# Designing a nanobody against a WSC domain-containing protein

The target is a WSC domain-containing protein from Nectriaceae: MKISFVPLAFVAALAGFGEARNCTPKLDHCGHFLLDIGKYYSTISDELTRATKATCFKKSQINDALFSCGPNGTIKFKKYCKNGCQVGAMGKHDYCWT

The starting nanobody, numbered sequentially rather than by an antibody scheme: EVQLVESGGGLVQAGGSLRLSCAASGSISNVKYIGWYRQAPGKQRVVVASIASGRPIKYSNSVKGRFTISRDNAKNTVYLQMNSLKPEDTAVYYCWLLFRPGDEYWGQGTQVTVSS

A model of the two together, with the target as the first chain:
């Protein structure tokens, strides 16, 4: 059973980047950063729909939205970054360009 | 692990130009985020230019049109071309690379001093 999933195919080549991560609780994150670390697309879409009542979003709205991170990888919409969203240093909030 | 060494700083008169380099000890081909930060005396370190993979290059309003960030993956080097320098550009400049969450690197910084 474990051996059938260990073998050759999905193997080391995929494992390094195929693994999702949760966002860091209490930090703010750019949408594009969340998409880089994990499978956040549907989570972002659902939260933007909840917060803005819209049902469709441009790539830029997803990428340049700022979210607060909660427990277990949850997110809450804070705002759109009109001038783009910057990934911060390790342990620091992401933030909007001014 | 990767080490970053900035160079190209110095003293320059207002209106002059400098080109900063950030040489990495390893490949930068897979880096996700690149930044140039600066820290003026008594102030916090702030981003002035940034590359995020697959996204438009961004500049702070104070340097837009005067500074250009670039990269040369073959040389594992990041650059900041600084033109039309002003006294308010005086700071220590740091390069920053983020390959993935938790995998960030900073240079030691290079001093830029712009005299009036």
């Amino acid at each position: 059973m474990k051996i059938s999933f260990v073998p050759l195919a999905f193997v080391a080549a995929l494992a390094g980047f195929g693994e999702a991560r949760n966002c860091t609780p209490k930090l703010d994150h750019c949408g594009h950063f969340l998409l880089d670390i994990g499978k956040y697309y549907s989570t972002i879409s659902d939260e933007l729909t909840r917060a803005t009542k819209a049902t469709c979003f441009k790539k830029s709205q997803i990428n340049d939205a700022l979210f607060s991170c909660g427990p277990n990888g949850t997110i809450k919409f804070k705002k759109y970054c009109k001038n783009g969203c910057q990934v911060g240093a390790m342990g620091k909030h992401d933030y909007c360009w001014t | 692990e990767v080490q970053l060494v900035e160079s190209g700083g110095g003293l320059v008169q207002a209106g002059g130009s400098l080109r900063l380099s950030c040489a990495a000890s390893g490949s930068i081909s897979n880096v996700k985020y690149i930044g140039w930060y600066r820290q003026a005396p008594g102030k916090q370190r702030v981003v002035v230019a940034s590359i995020a993979s697959g996204r438009p290059i961004k500049y702070s309003n104070s340097v837009k049109g005067r500074f250009t960030i670039s990269r040369d993956n073959a040389k594992n080097t990041v650059y900041l071309q600084m033109n039309s320098l002003k006294p308010e550009d005086t700071a220590v400049y740091y390069c920053w690379l983020l390959f993935r969450p938790g995998d960030e690197y900073w240079g030691q910084g290079t001093q830029v001093t712009v005299s009036s």

Every structure and binding outcome described here is computed, not measured.

## Round 1: Lys58→Thr

The binder's Lys58, in CDR2, hydrogen-bonds to the backbone of target Asn83 and rests against target Trp97. Can a shorter polar residue take its place?

Result: The variant is a poorer predicted binder, so Lys58 stays. No reliable bound arrangement emerges, but threonine may simply lack lysine's reach.

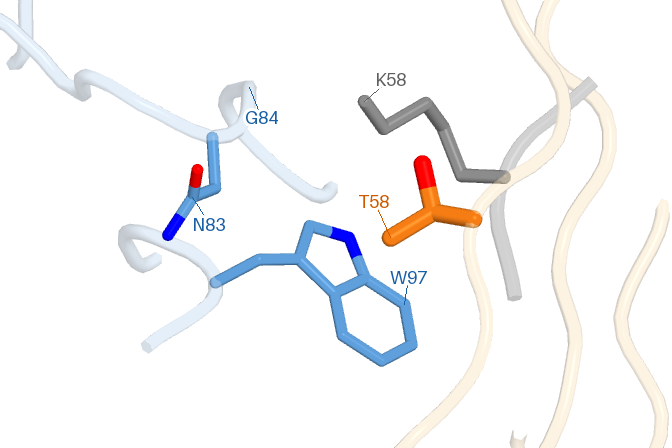
Lys58→Thr, with the old side chain in gray, the new one in orange and target Asn83, Gly84 and Trp97 in blue. Each close-up shows one of several predicted models, with close polar atoms joined by dashes; the text follows the consensus of the predictions, so the two can differ.

## Round 2: Tyr33→Phe

Tyr33 in CDR1 hydrogen-bonds to target His32 and Asp36 and lies against target His32, Phe33 and Val87. What happens without its hydroxyl?

Result: Predicted binding weakens, and the mutation is dropped. The ring still meets His32 and Val87, but its hydrogen bonds vanish, as does one from binder Pro101's backbone to target Arg21. A ring here probably needs the hydroxyl to satisfy its polar neighbors.

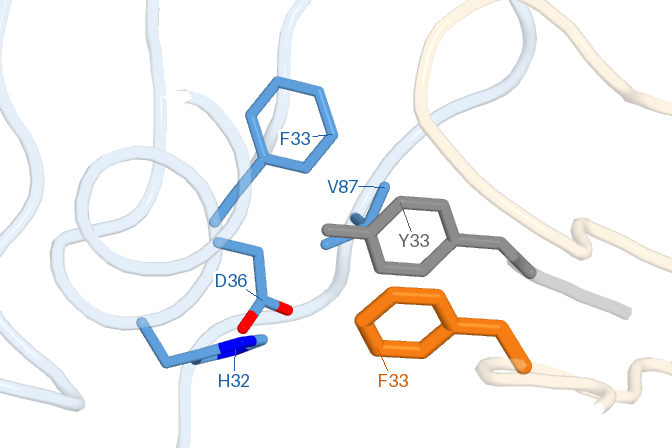
Tyr33→Phe beside target His32, Phe33, Asp36 and Val87.

## Round 3: Arg55→Asp

Arg55 in CDR2 leans on target His32 and forms a salt bridge with target Asp64. What does reversing its charge do?

Result: This design is predicted to bind more weakly, so Arg55 remains. Asp55 puts a negative charge near Asp64, making repulsion the likely cause. Contacts with target Arg21, Asn83 and Ala89 also disappear.

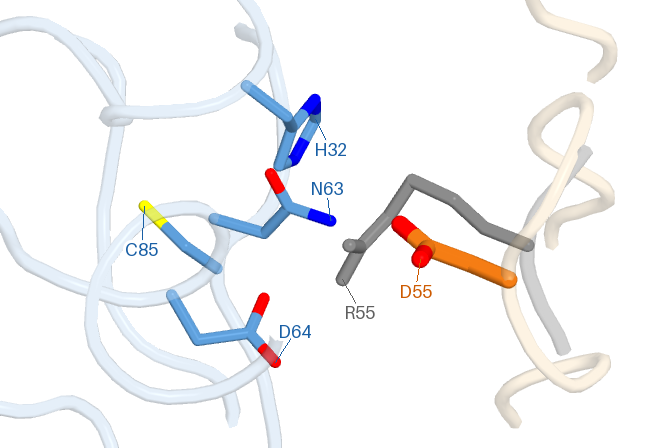
Arg55→Asp with target His32, Asn63, Asp64 and Cys85.

## Round 4: Arg100→Gly

Arg100 in CDR3 has no consistent contact with the target. Does removing its side chain matter?

Result: Predicted binding is essentially unchanged, and the working design keeps arginine. Glycine finds no partner either, while neighboring Pro101 shifts its packing from target Phe33 to Arg21. The arginine apparently contributes little at this stage.

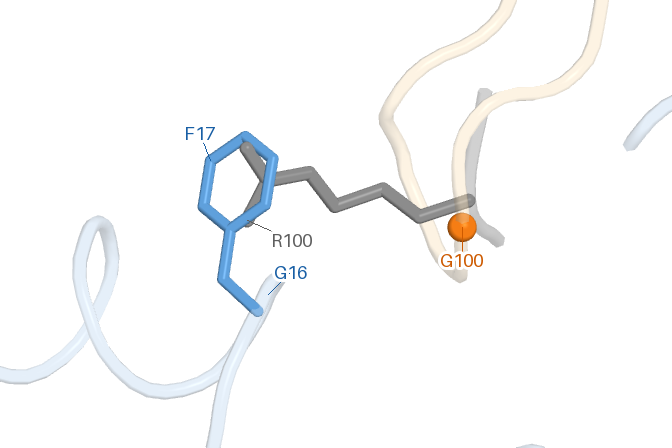
Arg100→Gly with target Gly16 and Phe17.

## Round 5: Ala52→Gln

Ala52 in CDR2 also makes no lasting contact. How does a longer, polar side chain fare here?

Result: The variant is a far better predicted binder and becomes the working design. Gln52 hydrogen-bonds to the backbone of target Cys85 and Val87, and both bonds to and packs against target Gln86. Its amide can donate and accept hydrogen bonds, which probably suits this exposed stretch of loop.

Elsewhere, binder Lys32 gains a salt bridge with target Asp36, while binder Tyr33 lets go of target His32 and binder Trp96 of target Val87.

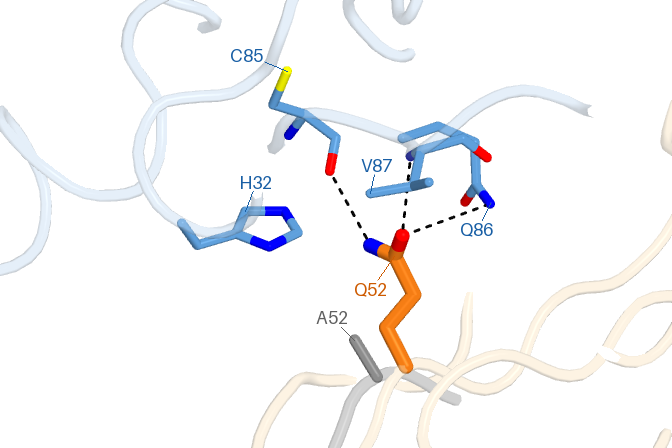
Ala52→Gln among target His32, Cys85, Gln86 and Val87.

## Round 6: Tyr33→Val

The binder's Tyr33 now contacts target Phe33 and Val87 and still hydrogen-bonds to target Asp36. What if a small, branched side chain replaces the ring?

Result: The design is predicted to bind more tightly, and Val33 is carried forward. Valine only grazes target Gln86 and Val87. Binder Pro101 gains contact with target Asp36, and binder Ser50 loses contact with target Trp97.

These contacts do not readily explain the gain. Perhaps less bulk helps once Gln52 is present, whereas round 2 keeps a ring and lacks that glutamine.

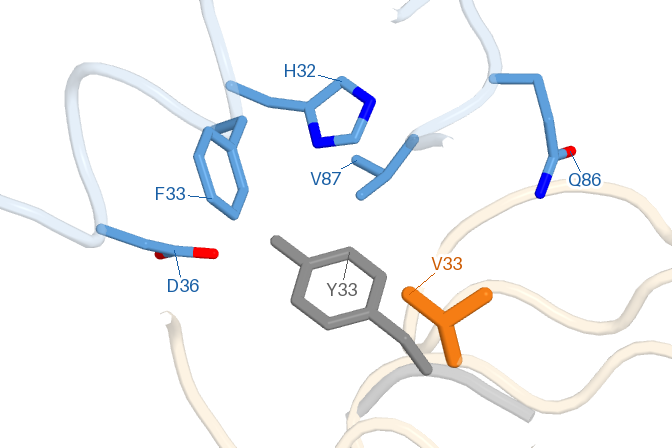
Tyr33→Val with target His32, Phe33, Asp36, Gln86 and Val87.

## Round 7: Glu104→Arg

Glu104 in CDR3 lies against target Met90 and hydrogen-bonds to its backbone. Would a positive residue suit this spot?

Result: Predicted binding is far weaker, and Glu104 stays. The variant cannot be placed on the target with confidence. A plausible reason is that glutamate accepts a hydrogen bond from the backbone NH, which arginine's side chain cannot do.

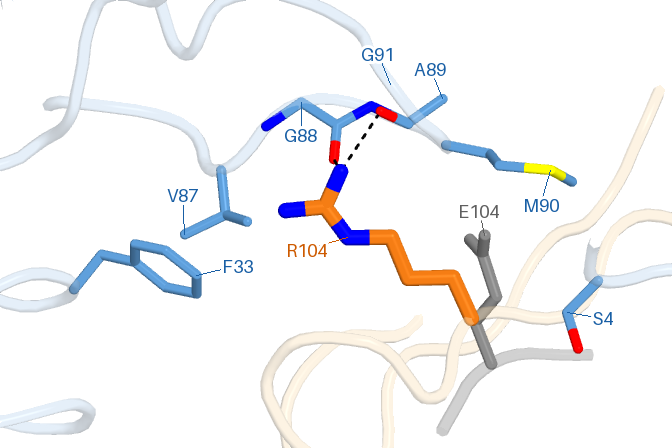
Glu104→Arg with target Ser4, Phe33 and the stretch from Val87 to Gly91.

## Round 8: Tyr59→Lys

Tyr59 in CDR2 only brushes target Trp97. What follows from swapping it for a flexible, charged residue?

Result: Lysine makes a poorer predicted binder and is not kept. It touches Trp97 just as lightly. Binder Gln52 loses its hydrogen bond to target Gln86, so the harm may be indirect. The salt bridge from binder Arg55 to target Asp64, which has lapsed in the working design, returns without making up the difference.

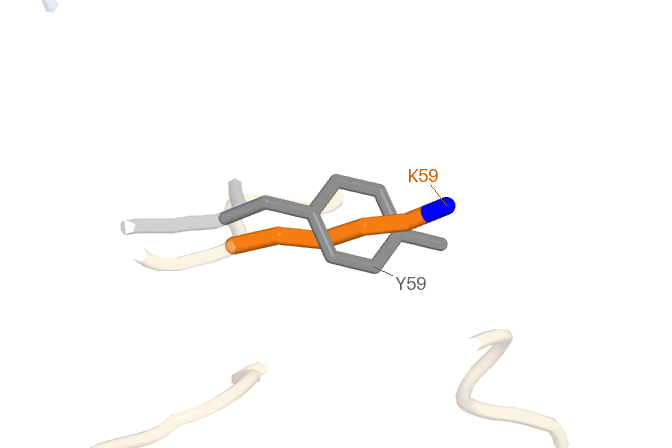
Tyr59→Lys, with no target residue near enough to draw.

## Round 9: Trp96→Leu

Trp96 in CDR3 sits against target Gly88 and Ala89. Is a smaller hydrophobic residue enough?

Result: The variant is predicted to bind much more weakly, so tryptophan remains. Leu96 has no stable contact with the target, though the Arg55 salt bridge reappears. Glycine and alanine offer little side chain to grip, so it probably takes a broad ring to reach and cover them.

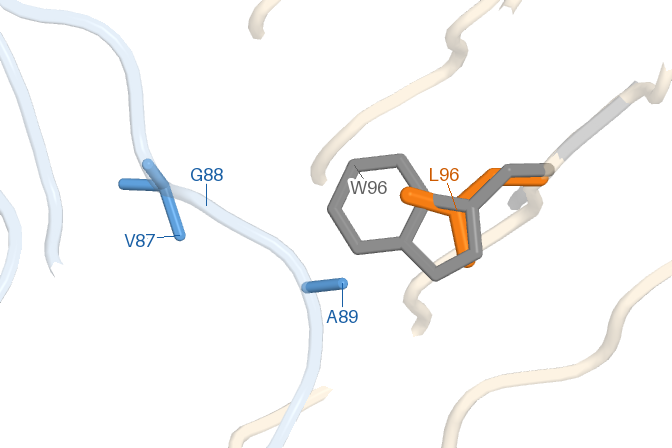
Trp96→Leu beside target Val87, Gly88 and Ala89.

## Round 10: Gln52→Asn

The binder's Gln52 bonds to target Gln86 and to the backbone of Cys85 and Val87. How does the same amide do on a side chain one carbon shorter?

Result: It gives a far poorer predicted binder, and Gln52 is retained. Asn52 still hydrogen-bonds to Gln86 but loses the packing and the backbone bonds, and binder Pro101 leaves target Asp36. Length seems to matter along with the chemical group.

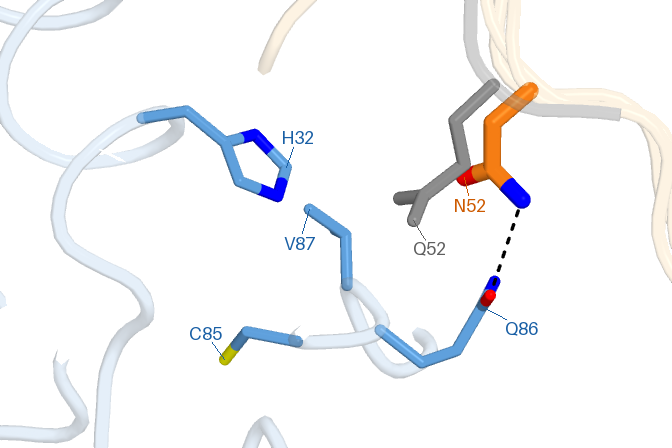
Gln52→Asn with target His32, Cys85, Gln86 and Val87.

## Round 11: Ser50→Thr

Ser50 in CDR2 hydrogen-bonds to target Gln86. What does an extra methyl group change?

Result: The two designs are predicted to bind about equally, and serine stays. Thr50 preserves the hydrogen bond and adds packing against Gln86. The hydroxyl appears to be the useful part, since the added contact brings no clear benefit.

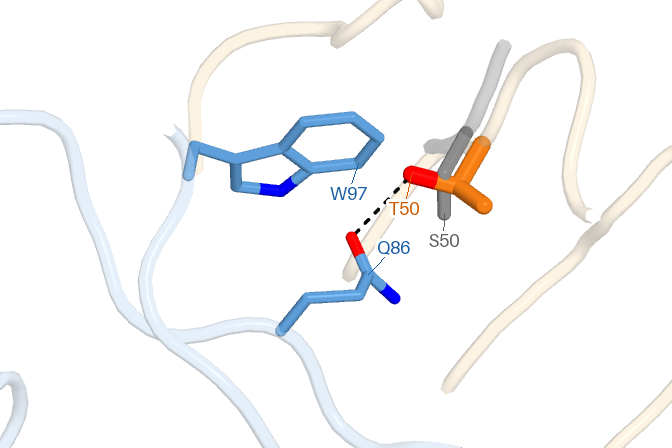
Ser50→Thr near target Gln86 and Trp97.

## Round 12: Glu104→Met

The binder's Glu104 offers target Met90 both packing and a hydrogen bond to its backbone. Can a nonpolar chain of similar length serve instead?

Result: Predicted binding falls sharply, and the mutation is discarded. Met104 nestles against target Ala89 and Met90 but makes no backbone hydrogen bond. That bond probably outweighs the extra packing, even though binder Val33 also settles against target Val87 and the Arg55 salt bridge forms.

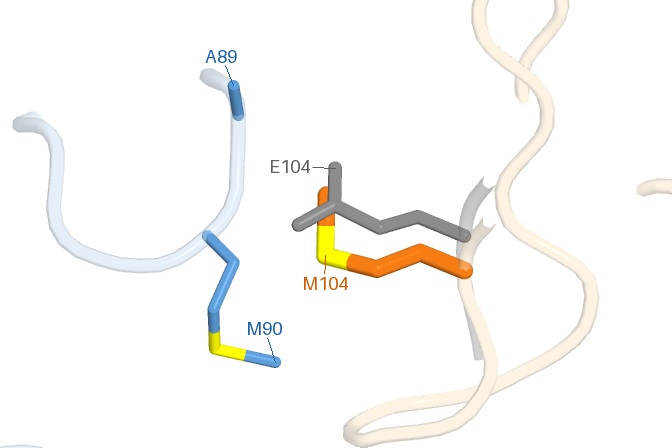
Glu104→Met beside target Ala89 and Met90.

## Round 13: Ser50→Gly

The binder's Ser50 reaches target Gln86 through a hydrogen bond. What happens with no side chain here at all?

Result: The variant is a much poorer predicted binder, so Ser50 remains. Gly50 loses the bond and merely skims target Trp97, although binder Trp96 regains target Val87 and the Arg55 salt bridge returns. The missing hydroxyl is a likely cause, perhaps together with a looser backbone.

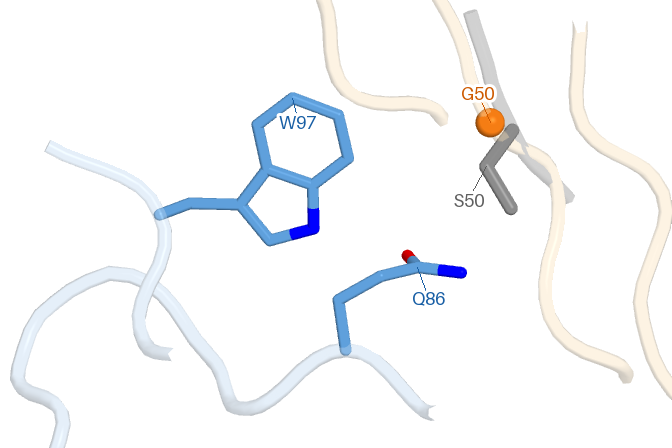
Ser50→Gly with target Gln86 and Trp97.

## Round 14: Glu104→Gln

The binder's Glu104 meets the backbone of target Met90 with a charged carboxylate. How does a neutral amide of the same shape compare?

Result: Glutamine is predicted to bind more weakly and is not adopted. It keeps both the hydrogen bond and the packing. Binder Arg55, Trp96 and Trp106 even gain contacts with target Asp64, Val87 and Ala89, respectively, so contacts alone do not explain the loss.

A charged acceptor may make the stronger hydrogen bond. That would fit the order here: glutamate, then glutamine, with methionine and arginine far behind.

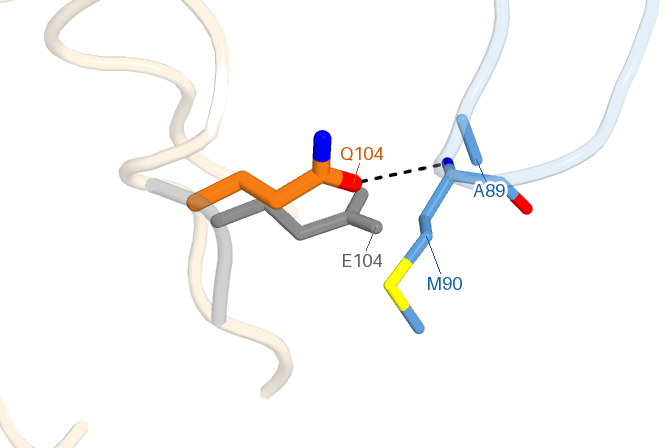
Glu104→Gln next to target Ala89 and Met90.

## Round 15: Gln52→Ala

The binder's Gln52 hydrogen-bonds along the target loop from Cys85 to Val87. With Val33 now in the binder, what does restoring the original alanine do?

Result: Binding is predicted to be far weaker, and glutamine stays. Ala52 has no dependable contact, and the nanobody shifts on the target. Binder Ser50, Arg55 and Trp96 pick up contacts, while Pro101 loses target Asp36. This suggests that Gln52 helps set the binder's position.

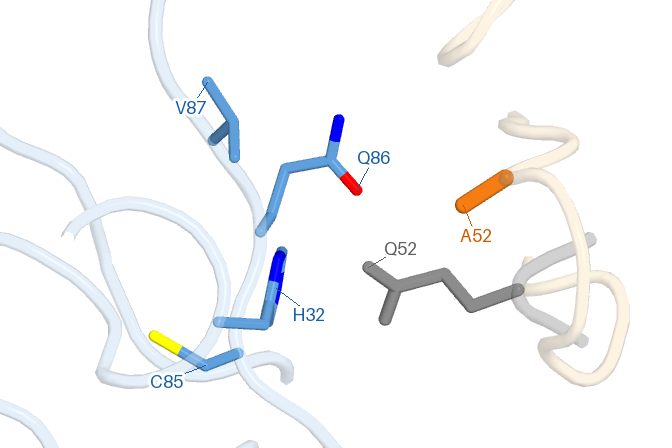
Gln52→Ala beside target His32, Cys85, Gln86 and Val87.

## Round 16: Pro101→Ser

Pro101 in CDR3 presses against Phe33, Asp36 and Ile37 on a target helix. Does a small polar residue suit that surface?

Result: Serine yields a poorer predicted binder, so proline is kept. Ser101 leaves the helix and has only a glancing contact with target Arg21. New contacts from binder Lys32, Arg55 and Leu98 do not compensate. Proline's nonpolar ring probably matches this largely hydrophobic patch better, and it may also stiffen the loop.

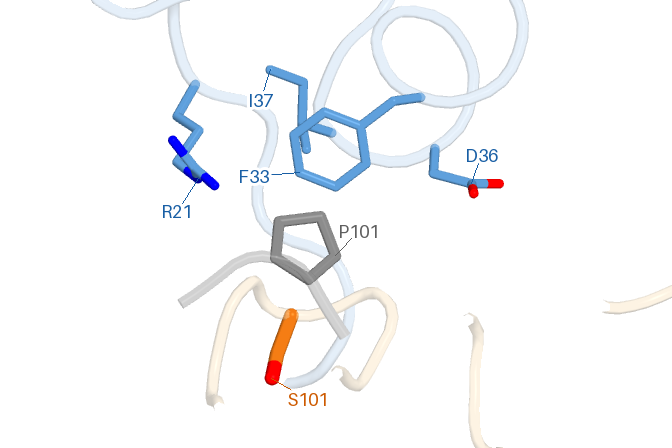
Pro101→Ser with target Arg21, Phe33, Asp36 and Ile37.

## Round 17: Gly102→Arg

Gly102 in CDR3 makes only faint contact with target Arg21 and Met90. What does a long, positive side chain do here?

Result: The variant is a better predicted binder, and Arg102 joins the working design. It hydrogen-bonds to the backbone of target Asn22 and lies along target Phe33 and Ile37. Arginine likely fits because its stem covers nonpolar surface while its tip reaches a backbone carbonyl.

Binder Pro101 gives up target Phe33 and Asp36, while binder Lys32, Arg55 and Trp96 engage target His32, Asp64 and Val87, respectively.

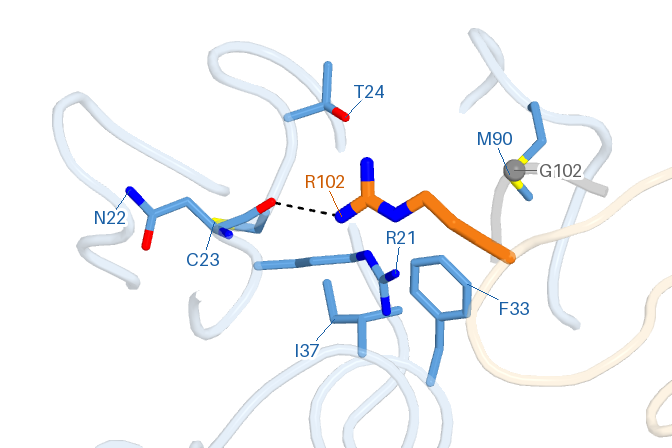
Gly102→Arg among target residues including Arg21, Asn22, Phe33, Ile37 and Met90.

## Round 18: Ser50→Leu

The binder's Ser50 still hydrogen-bonds to target Gln86. How does a larger, hydrophobic residue fare?

Result: This design is predicted to bind far more weakly, and serine stays. There is no trustworthy bound structure to inspect. Leucine's side chain cannot make the hydrogen bond that serine and threonine share, and it may also crowd the site.

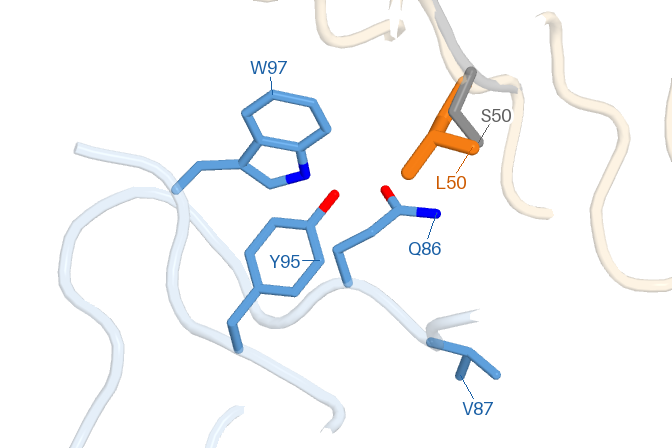
Ser50→Leu laid onto the earlier design's pose, with target Gln86, Val87, Tyr95 and Trp97.

## What this target wants from a binder

The best design carries Tyr33→Val + Ala52→Gln + Gly102→Arg. It is a far better predicted binder than the starting nanobody, and its interface is modelled with confidence.

Its sequence is: EVQLVESGGGLVQAGGSLRLSCAASGSISNVKVIGWYRQAPGKQRVVVASIQSGRPIKYSNSVKGRFTISRDNAKNTVYLQMNSLKPEDTAVYYCWLLFRPRDEYWGQGTQVTVSS

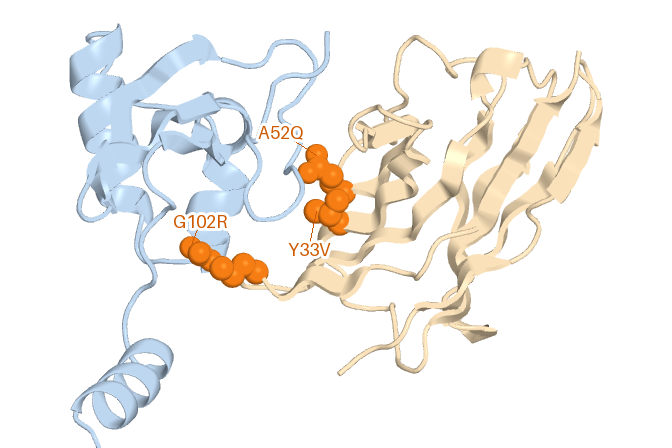
The final complex, with the target in pale blue, the binder in pale orange and the side chains that differ from the start as orange spheres.

Above all, the predictions favor a binder that follows the target loop from Cys85 to Met90 and hydrogen-bonds to its backbone. That means glutamine at binder position 52, a small hydroxyl-bearing residue at 50 for target Gln86, a broad tryptophan ring at 96 over target Val87 to Ala89, and glutamate at 104 for target Met90. Binder Lys58 extends this patch to target Asn83 and Trp97.

At the target's helices, the predictions favor proline at binder position 101 and arginine at 102, which together cover target Phe33 and Ile37. Positive residues face the acidic groups: binder Arg55 pairs with target Asp64, and binder Lys32 and Arg100 with target Asp36, although the value of the Asp36 pairings is untested. With Gln52 present, valine is preferred to tyrosine at binder position 33.

The predictions argue against shortening binder residues 52, 58 or 96, removing the hydroxyl at 50 or the negative charge at 104, placing lysine at 59, or putting an acid opposite target Asp64. Extra packing does not appear to repay the loss of a well-placed hydrogen bond to the target's backbone.